The target is a MmcQ/YjbR family DNA-binding protein from Phenylobacterium sp.: MTSPPPAAVPQASALRAAIQAMPGAGGSPLALPSARGVTLWKVMGRMFAIQTDAPKNQSVILKCDPHLAEILKQQYAGVGHRSHLDRRFWISVTLDADVPLAETQRLVAHSYDLVRAGLTRKQKAELEALAT

The starting binder is a 124-residue nanobody: QVQLQESGGGLVQAGGSLKLSCTASGLTISDFNMGWFRQIARKKREFVASIDAKDGILNYLDSVKGRFIISRDDAKNTLYLQMNSLKPEDTAVYYCAAGFPFSSVYDPSEYKYWGQGTQVTVSS

Modelled complex:
């Protein structure tokens, strides 16, 4: 896989737009100076994306099916893990690298769907009401 | 800035119970991996229990499973450790810690913020 040229539209801003369209999704900065540029994206209090938008780190951490995660790590240099604990269920995607924007958008949606599937029935019903 | 303050330690007989509390200021505990670690004299800090910030999954050291219950109260910004069926080998200084959500929940070196500790002594 070859890396795309620097995009005319940075992936970070495209992902924010896509996330803000997801029912019940919201983000807040991790409010500490040592974590500048970090946004925690949540649905019903559960994280589905941790986005870092800093000069030396343009990335997003996403929940991912373990089988798909292994395929993606073999397919893209820009897909990996942030820590040992994240190996099975969470991947790190380097933005504006060899993962195309469309694939990154699908992976964000995949993460949101996985987290949503793990919510209680009451929480899921609340989300369905917001989607209207 | 960030402060973590443990309380609830003390002396208890084997088989007894204690509940530790950790009140945080300067951070929102639901945004962080929150953990309890313990240190027996001159040994390295040992992982006891954690709540993963990403998904709320609870993790326990095998030797405390079924006896200790980690929980948190987001409204009070307070982490708890209910310790039941205490044994003399549970004697240690217990520390509350907070780590970034992109870090390991087990490794003490990946926790950024620490309390000063509270002593738990279990007599036989």
């Amino acid at each position: 896989m070859t890396s795309p040229p620097p995009a005319a539209v940075p992936q970070a801003s495209a992902l924010r737009a896509a996330i803000q369209a997801m029912p019940g999704a919201g983000g807040s900065p991790l409010a500490l100076p040592s974590a500048r540029g970090v946004t925690l994206w949540k649905v019903m209090g559960r994280m589905f994306a941790i986005q870092t938008d800093a000069p030396k780190n343009q990335s997003v951490i996403l929940k991912c099916d373990p089988h798909l995660a292994e395929i993606l790590k073999q397919q893209y240099a820009g897909v990996g893990h942030r820590s040992h604990l994240d190996r099975r269920f969470w991947i790190s995607v380097t933005l504006d690298a060899d993962v195309p924007l469309a694939e990154t958008q699908r992976l964000v949606a995949h993460s949101y769907d996985l987290v949503r599937a793990g919510l209680t029935r009451k929480q899921k019903a609340e989300l369905e009401a917001l989607a209207t | 800035q960030v402060q973590l303050q443990e309380s609830g330690g003390g002396l208890v007989q084997a088989g007894g119970s204690l509940k530790l509390s950790c009140t945080a200021s300067g951070l929102t505990i639901s945004d962080f991996n929150m953990g309890w670690f313990r240190q027996i004299a001159r040994k390295k800090r040992e992982f006891v229990a954690s709540i993963d910030a990403k998904d709320g999954i609870l993790n326990y050291l095998d030797s405390v499973k079924g006896r200790f219950i980690i929980s948190r109260d987001d409204a009070k910004n307070t982490l708890y450790l209910q310790m039941n069926s205490l044994k003399p080998e549970d004697t240690a200084v217990y520390y509350c810690a907070a780590g970034f959500p992109f870090s390991s929940v087990y490794d003490p070196s990946e926790y950024k913020y620490w309390g000063q500790g509270t002593q738990v002594t279990v007599s036989s």

The site combines hydrophobic target residues on strands (V38, L40, M47, I50, W90) and in a loop (L30, L32, A35) with the basic K42 and R46. Numbering runs sequentially along each chain, not by an antibody scheme. Every structure here is computed, and every change in binding is a prediction rather than a measurement.

What happens when the nanobody takes D to E at position 31 in CDR1, with F to Y at position 100 and Y to E at position 113 in CDR3?

The variant ranks far lower than the start, which remains the working design. Originally, D31 lies against target L40 and forms a salt bridge with target K42, while F100 and Y113 cover the target loop at L30, A35 and L32. More polar groups may suit that loop poorly, but no reliable complex emerges and the mutations cannot be separated.

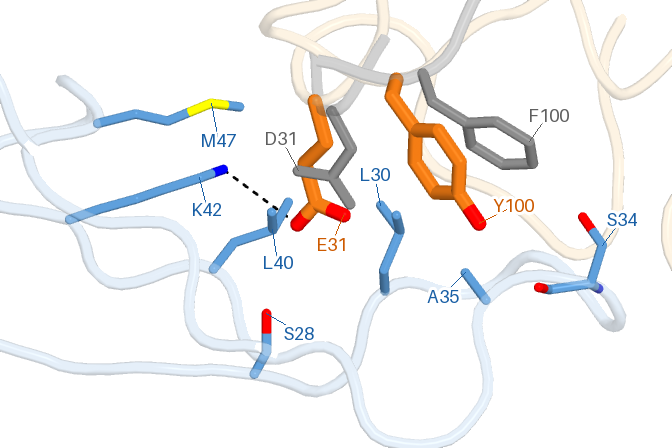
F to Y at position 100 and D to E at position 31 near target L30, A35 and K42, with old side chains gray, new ones orange and target residues blue. Here and below, any dashes link polar atoms that lie close in one sampled model; the description keeps to bonds found in a majority of the models.

How does D to Y at position 55 in CDR2 fare alongside P to I at position 101 and S to L at position 103 in CDR3?

The predicted loss is large. In the working design, D55 makes a backbone hydrogen bond to target R46, P101 nestles among target L30, M47 and I50, and S103 has no lasting partner. Proline's rigid ring may help shape CDR3, though this variant's placement is too uncertain to tell.

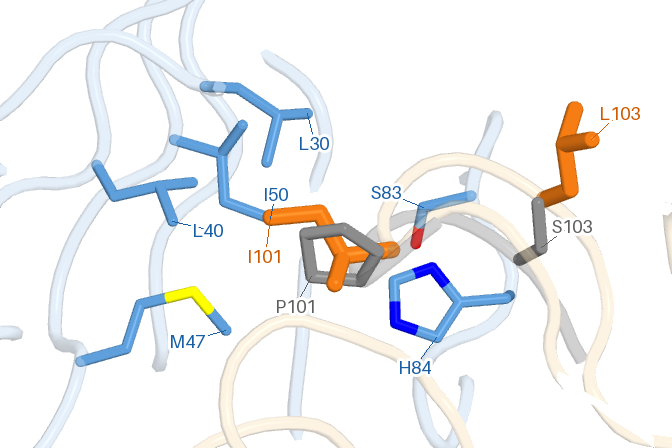
P to I at position 101 and S to L at position 103, with target L30, M47, I50 and H84.

What follows from D to G at position 55, plus V to S at position 105 and Y to N at position 106 in CDR3?

The modelled interaction gets much weaker, with no dependable binding geometry. Of these residues, only D55 had a consistent target contact. Glycine could loosen CDR2, or the other mutations could remove internal support for CDR3.

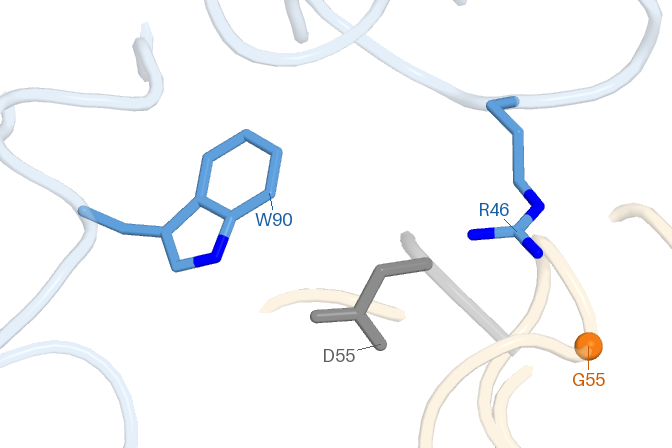
D to G at position 55, overlaid on the working design's pose beside target R46 and W90.

What does G to D at position 56 in CDR2 do alone?

The ranking is essentially unchanged, and G56 stays. Neither residue engages the target consistently. Elsewhere, binder K54 loses its packing against target M47, and binder D52 comes near the like-charged target D86, without an evident net cost.

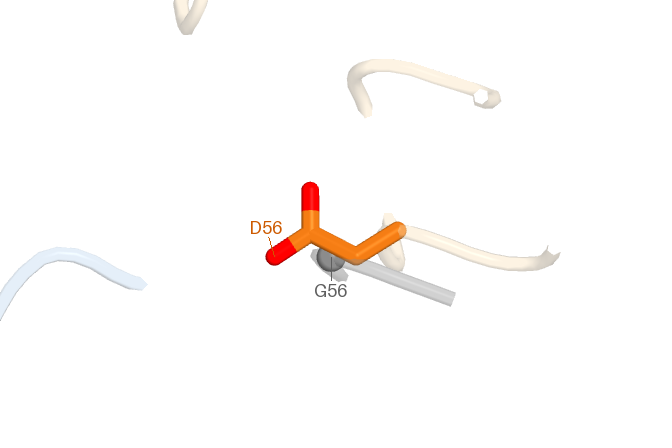
G to D at position 56, with no target residue near enough to draw.

How do G to Y at position 26 in CDR1, K to L at position 54 in CDR2 and S to H at position 103 perform together?

They are predicted to weaken binding and are dropped. Y26 loses glycine's faint contact with target L32. L54 keeps target I50 and W90 and reaches R87, but gives up lysine's packing and main-chain hydrogen bond with target M47. New backbone hydrogen bonds from H103 and P101 to target R87 apparently do not compensate.

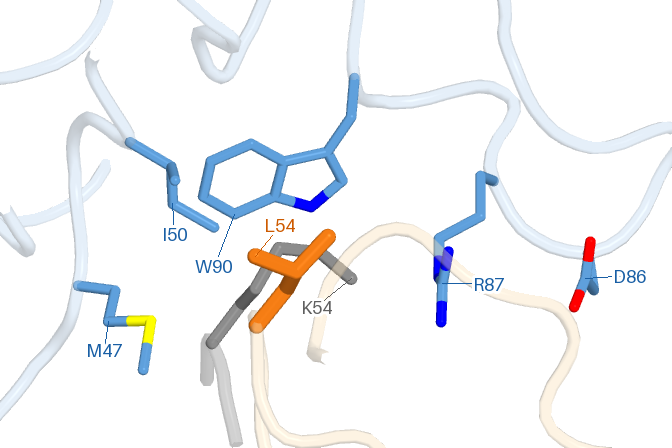
K to L at position 54 among target M47, I50, R87 and W90.

What about D to E at position 52 in CDR2, with F to R at position 102 and Y to R at position 106 in CDR3?

This variant ranks far lower and cannot be placed reliably. Only F102 had steady target partners, V38 and R82. An arginine there would bring positive charge beside a hydrophobic residue and another arginine, a plausible but unisolated cause.

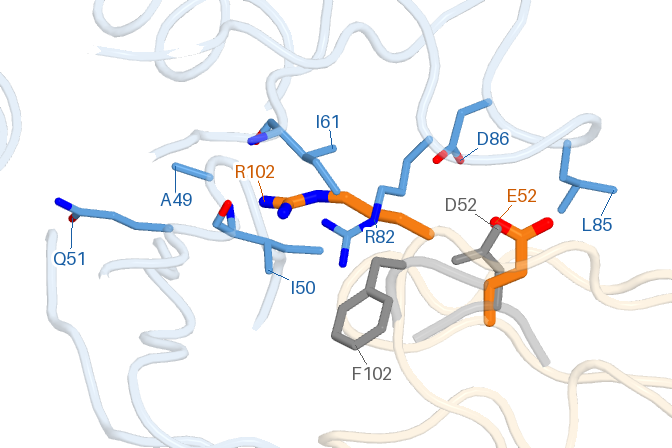
F to R at position 102 and D to E at position 52, overlaid on the working design's pose near target I50, R82 and D86.

Where do D to G at position 55, S to Q at position 103 and Y to K at position 113 leave the design?

The modelled interface deteriorates sharply, leaving no trustworthy arrangement to inspect. Lysine probably replaces the ring of Y113 poorly against target L32, but the mutation of D55, the partner of target R46, could also be responsible.

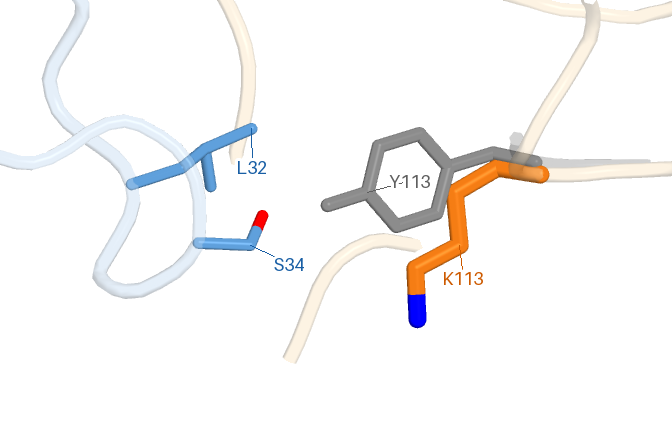
Y to K at position 113, overlaid on the working design's pose beside target L32 and S34.

What is the effect of D to V at position 55 by itself?

It brings a large predicted loss and no well-defined complex. Because D55 bonds to target R46 through backbone, that contact alone does not explain the result. Aspartate may support the local loop shape, which would fit the earlier losses involving tyrosine and glycine.

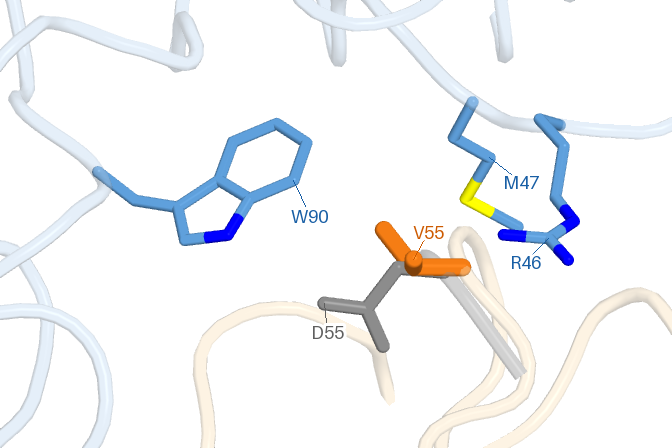
D to V at position 55, overlaid on the working design's pose near target R46, M47 and W90.

How does the nanobody respond to D to W at position 31?

Predicted binding weakens greatly, and the nanobody's position becomes uncertain. Tryptophan cannot reproduce the salt bridge to target K42 and may crowd target L40. Glutamate also appeared in a losing variant, so length may matter as well as charge, though that mutation had company.

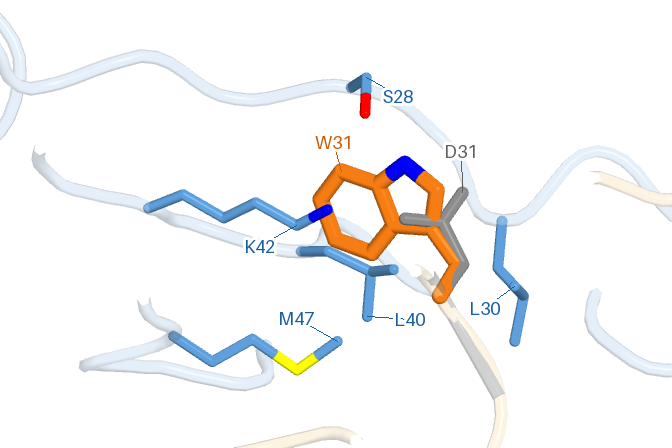
D to W at position 31, overlaid on the working design's pose near target L40 and K42.

What comes of K to W at position 54?

The variant ranks far lower. Yet W54 retains the main-chain hydrogen bond to target M47 and the packing against M47, I50 and W90, while adding target A49, I61 and L85. These contacts do not explain the loss; one possibility is that so large a ring fits only with strain.

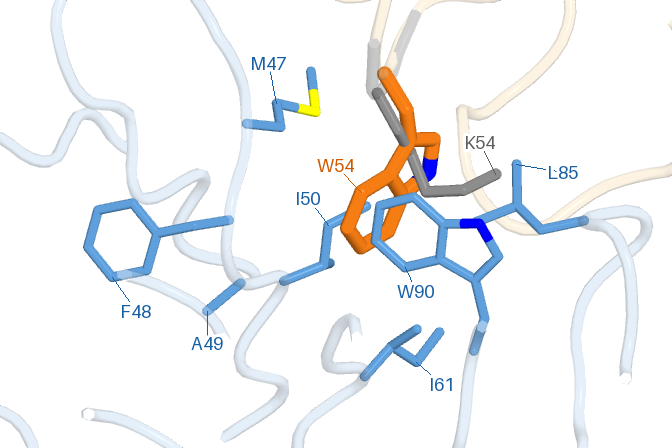
K to W at position 54 among target M47, I50, I61, L85 and W90.

And A to W at position 53, also in CDR2?

The modelled interaction becomes far weaker, with no credible bound arrangement. A53 only grazes target M47, and the space that accommodates its methyl group is probably too small for an indole.

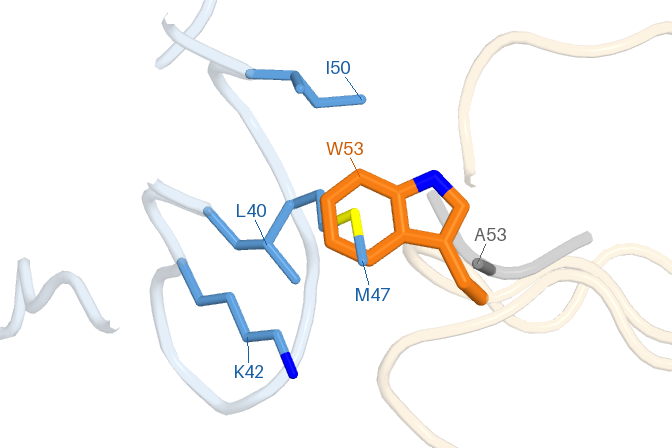
A to W at position 53, overlaid on the working design's pose near target L40, K42 and M47.

What does F to W at position 102 do?

It gives a predicted gain, and this variant becomes the working design. F102 lay against target V38 and R82; W102 keeps V38 and exchanges R82 for target L30 and I50. The broader ring seems to cover this hydrophobic patch better, consistent with the loss in the variant carrying arginine here.

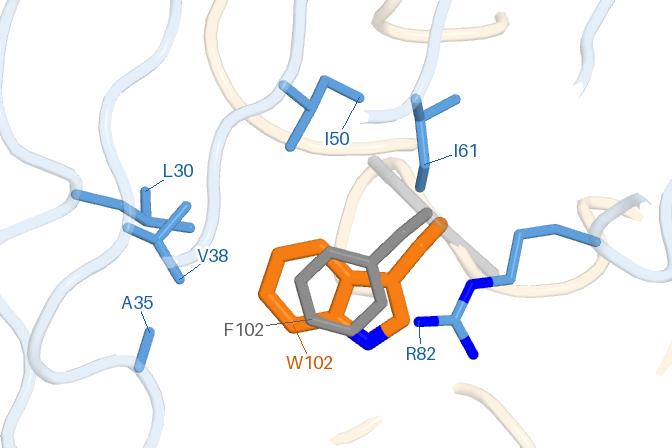
F to W at position 102 with target L30, V38, I50 and R82.

With W102 in place, what follows from K to V at position 54, G to D at position 56 and F to A at position 100?

The modelled interface improves, and all three mutations enter the working design. V54 sits against target M47, L85 and W90, giving up I50 and the main-chain bond to M47. D56 just brushes target R46, and A100 only skims target L30 and L32, where F100 had rested on L30 and A35.

The nanobody also shifts: its S30 gains a hydrogen bond to target K42, F32 trades target L32 for A31, and P101 regains target L30. Smaller side chains may let it settle more favorably, but no single mutation can take the credit.

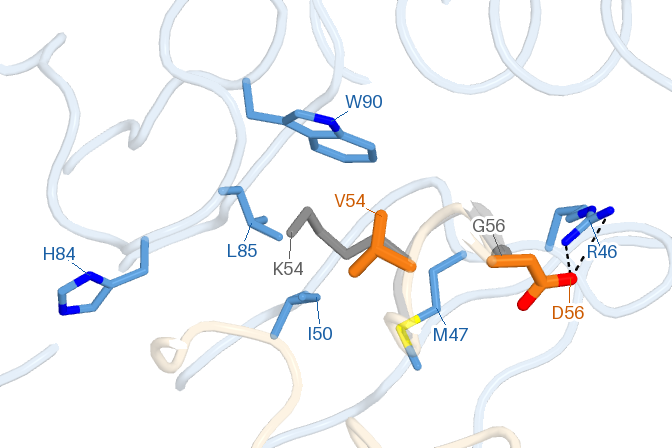
K to V at position 54 and G to D at position 56, with target R46, M47, L85 and W90.

How do F to E at position 32 in CDR1, V to T at position 54 and Y to L at position 113 compare?

The variant ranks lower and is set aside. E32 touches target L32 instead of L30 and A31, and T54 loses target M47. L113 hardly reaches target L32 and lacks tyrosine's hydrogen bond to the backbone of target A31. Other contacts rearrange too, but reduced hydrophobic coverage is a reasonable explanation.

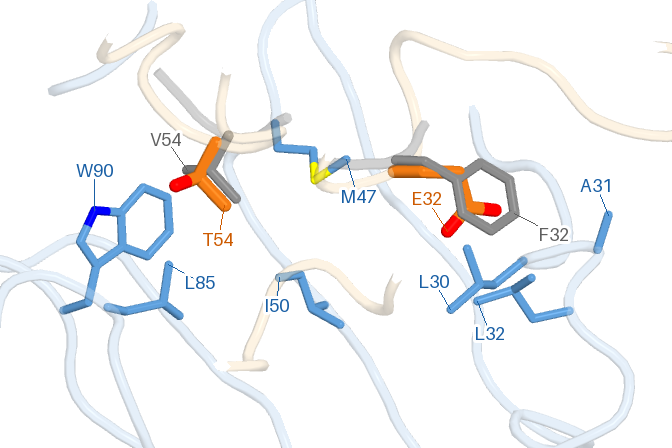
V to T at position 54 and F to E at position 32, with target L30, A31, L32, M47 and W90.

What changes with S to G at position 103?

Predicted binding stays about level, so S103 remains. Both residues merely graze target H84, suggesting that the hydroxyl contributes little.

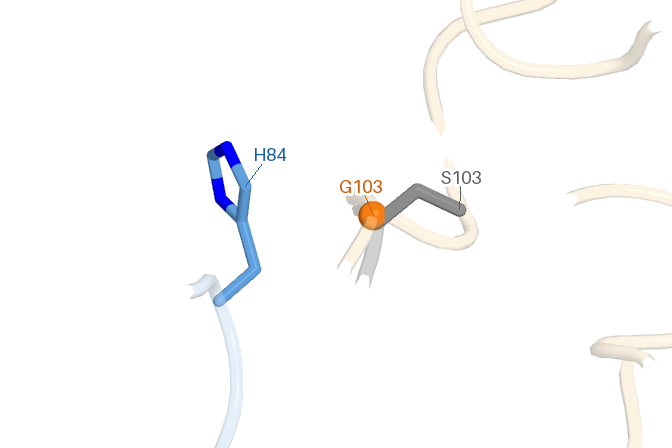
S to G at position 103 beside target H84.

Where does V to L at position 54 rank?

It roughly ties with the working design, which keeps V54. Leucine holds target M47 and W90 and swaps L85 for I50. Binder D55 and W102 pick up target W90 and R82, respectively, while P101 loses target M47 and W102 loses a main-chain bond to target H84. These exchanges may cancel, and they caution against blaming leucine alone for the earlier loss.

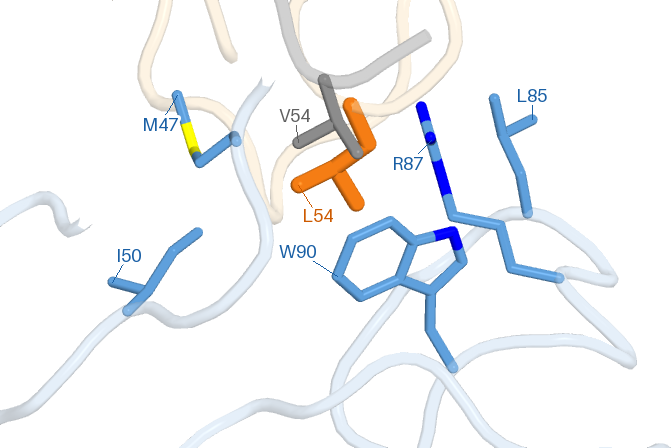
V to L at position 54 among target M47, I50, L85 and W90.

What results from F to A at position 32, with S to L at position 103 and S to H at position 104 in CDR3?

The modelled interaction gets weaker, and none is kept. L103 and H104 meet target H84 much as the serines did, whereas A32 loses target L30 and A31. The hydrogen bonds from binder S30 and Y113 also disappear, despite new packing by binder L27 and Y113 on the target loop. The missing ring is the likeliest cause, though it is not tested alone.

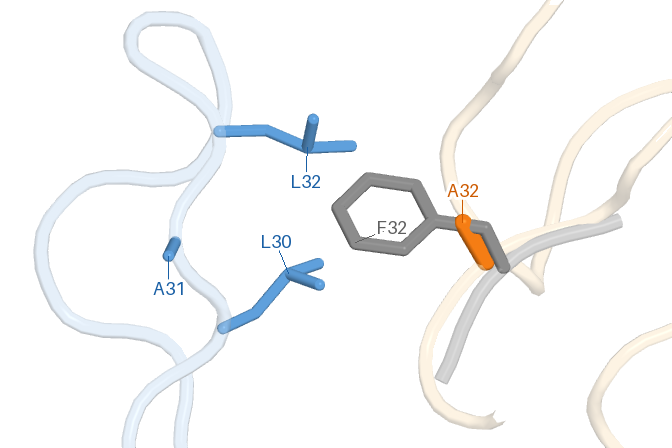
F to A at position 32 beside target L30, A31 and L32.

How does S to T at position 30 in CDR1 fare?

There is no appreciable predicted change, and S30 stays. T30 loses the hydrogen bond to target K42 and only brushes K42 and M47, so that bond appears dispensable.

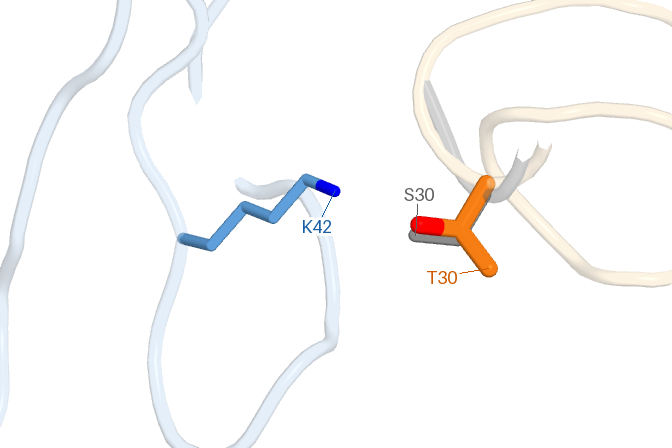
S to T at position 30 beside target K42.

The best design carries K to V at position 54, G to D at position 56, F to A at position 100 and F to W at position 102. It ranks far higher than the start, with a confidently predicted interface.

Its sequence is: QVQLQESGGGLVQAGGSLKLSCTASGLTISDFNMGWFRQIARKKREFVASIDAVDDILNYLDSVKGRFIISRDDAKNTLYLQMNSLKPEDTAVYYCAAGAPWSSVYDPSEYKYWGQGTQVTVSS

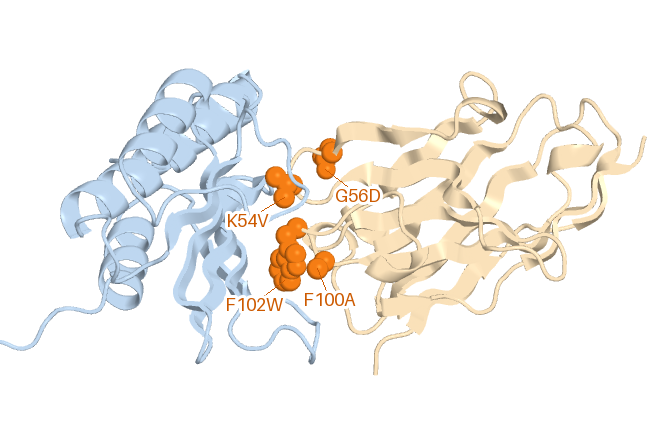
The whole final complex, with the target pale blue, the binder pale orange and side chains that differ from the start as orange spheres.

Against this target, the predictions favor well-fitted hydrophobic side chains. On the binder, that means tryptophan at 102 and proline at 101 over the patch around target L30 and I50, and valine or leucine at 54 against target M47 and W90. They favor keeping D31 opposite target K42 and D55 beside target R46, along with the aromatic F32 and Y113 on the target loop from L30 to L32. The evidence for P101, F32 and Y113 comes only from combined mutations.

Binder position 100 can be small in this setting, and positions 30 and 103 tolerate modest changes. The predictions argue against tryptophan at 31, 53 or 54, against replacing D55 and, less directly, against charged residues at 32, 102 or 113.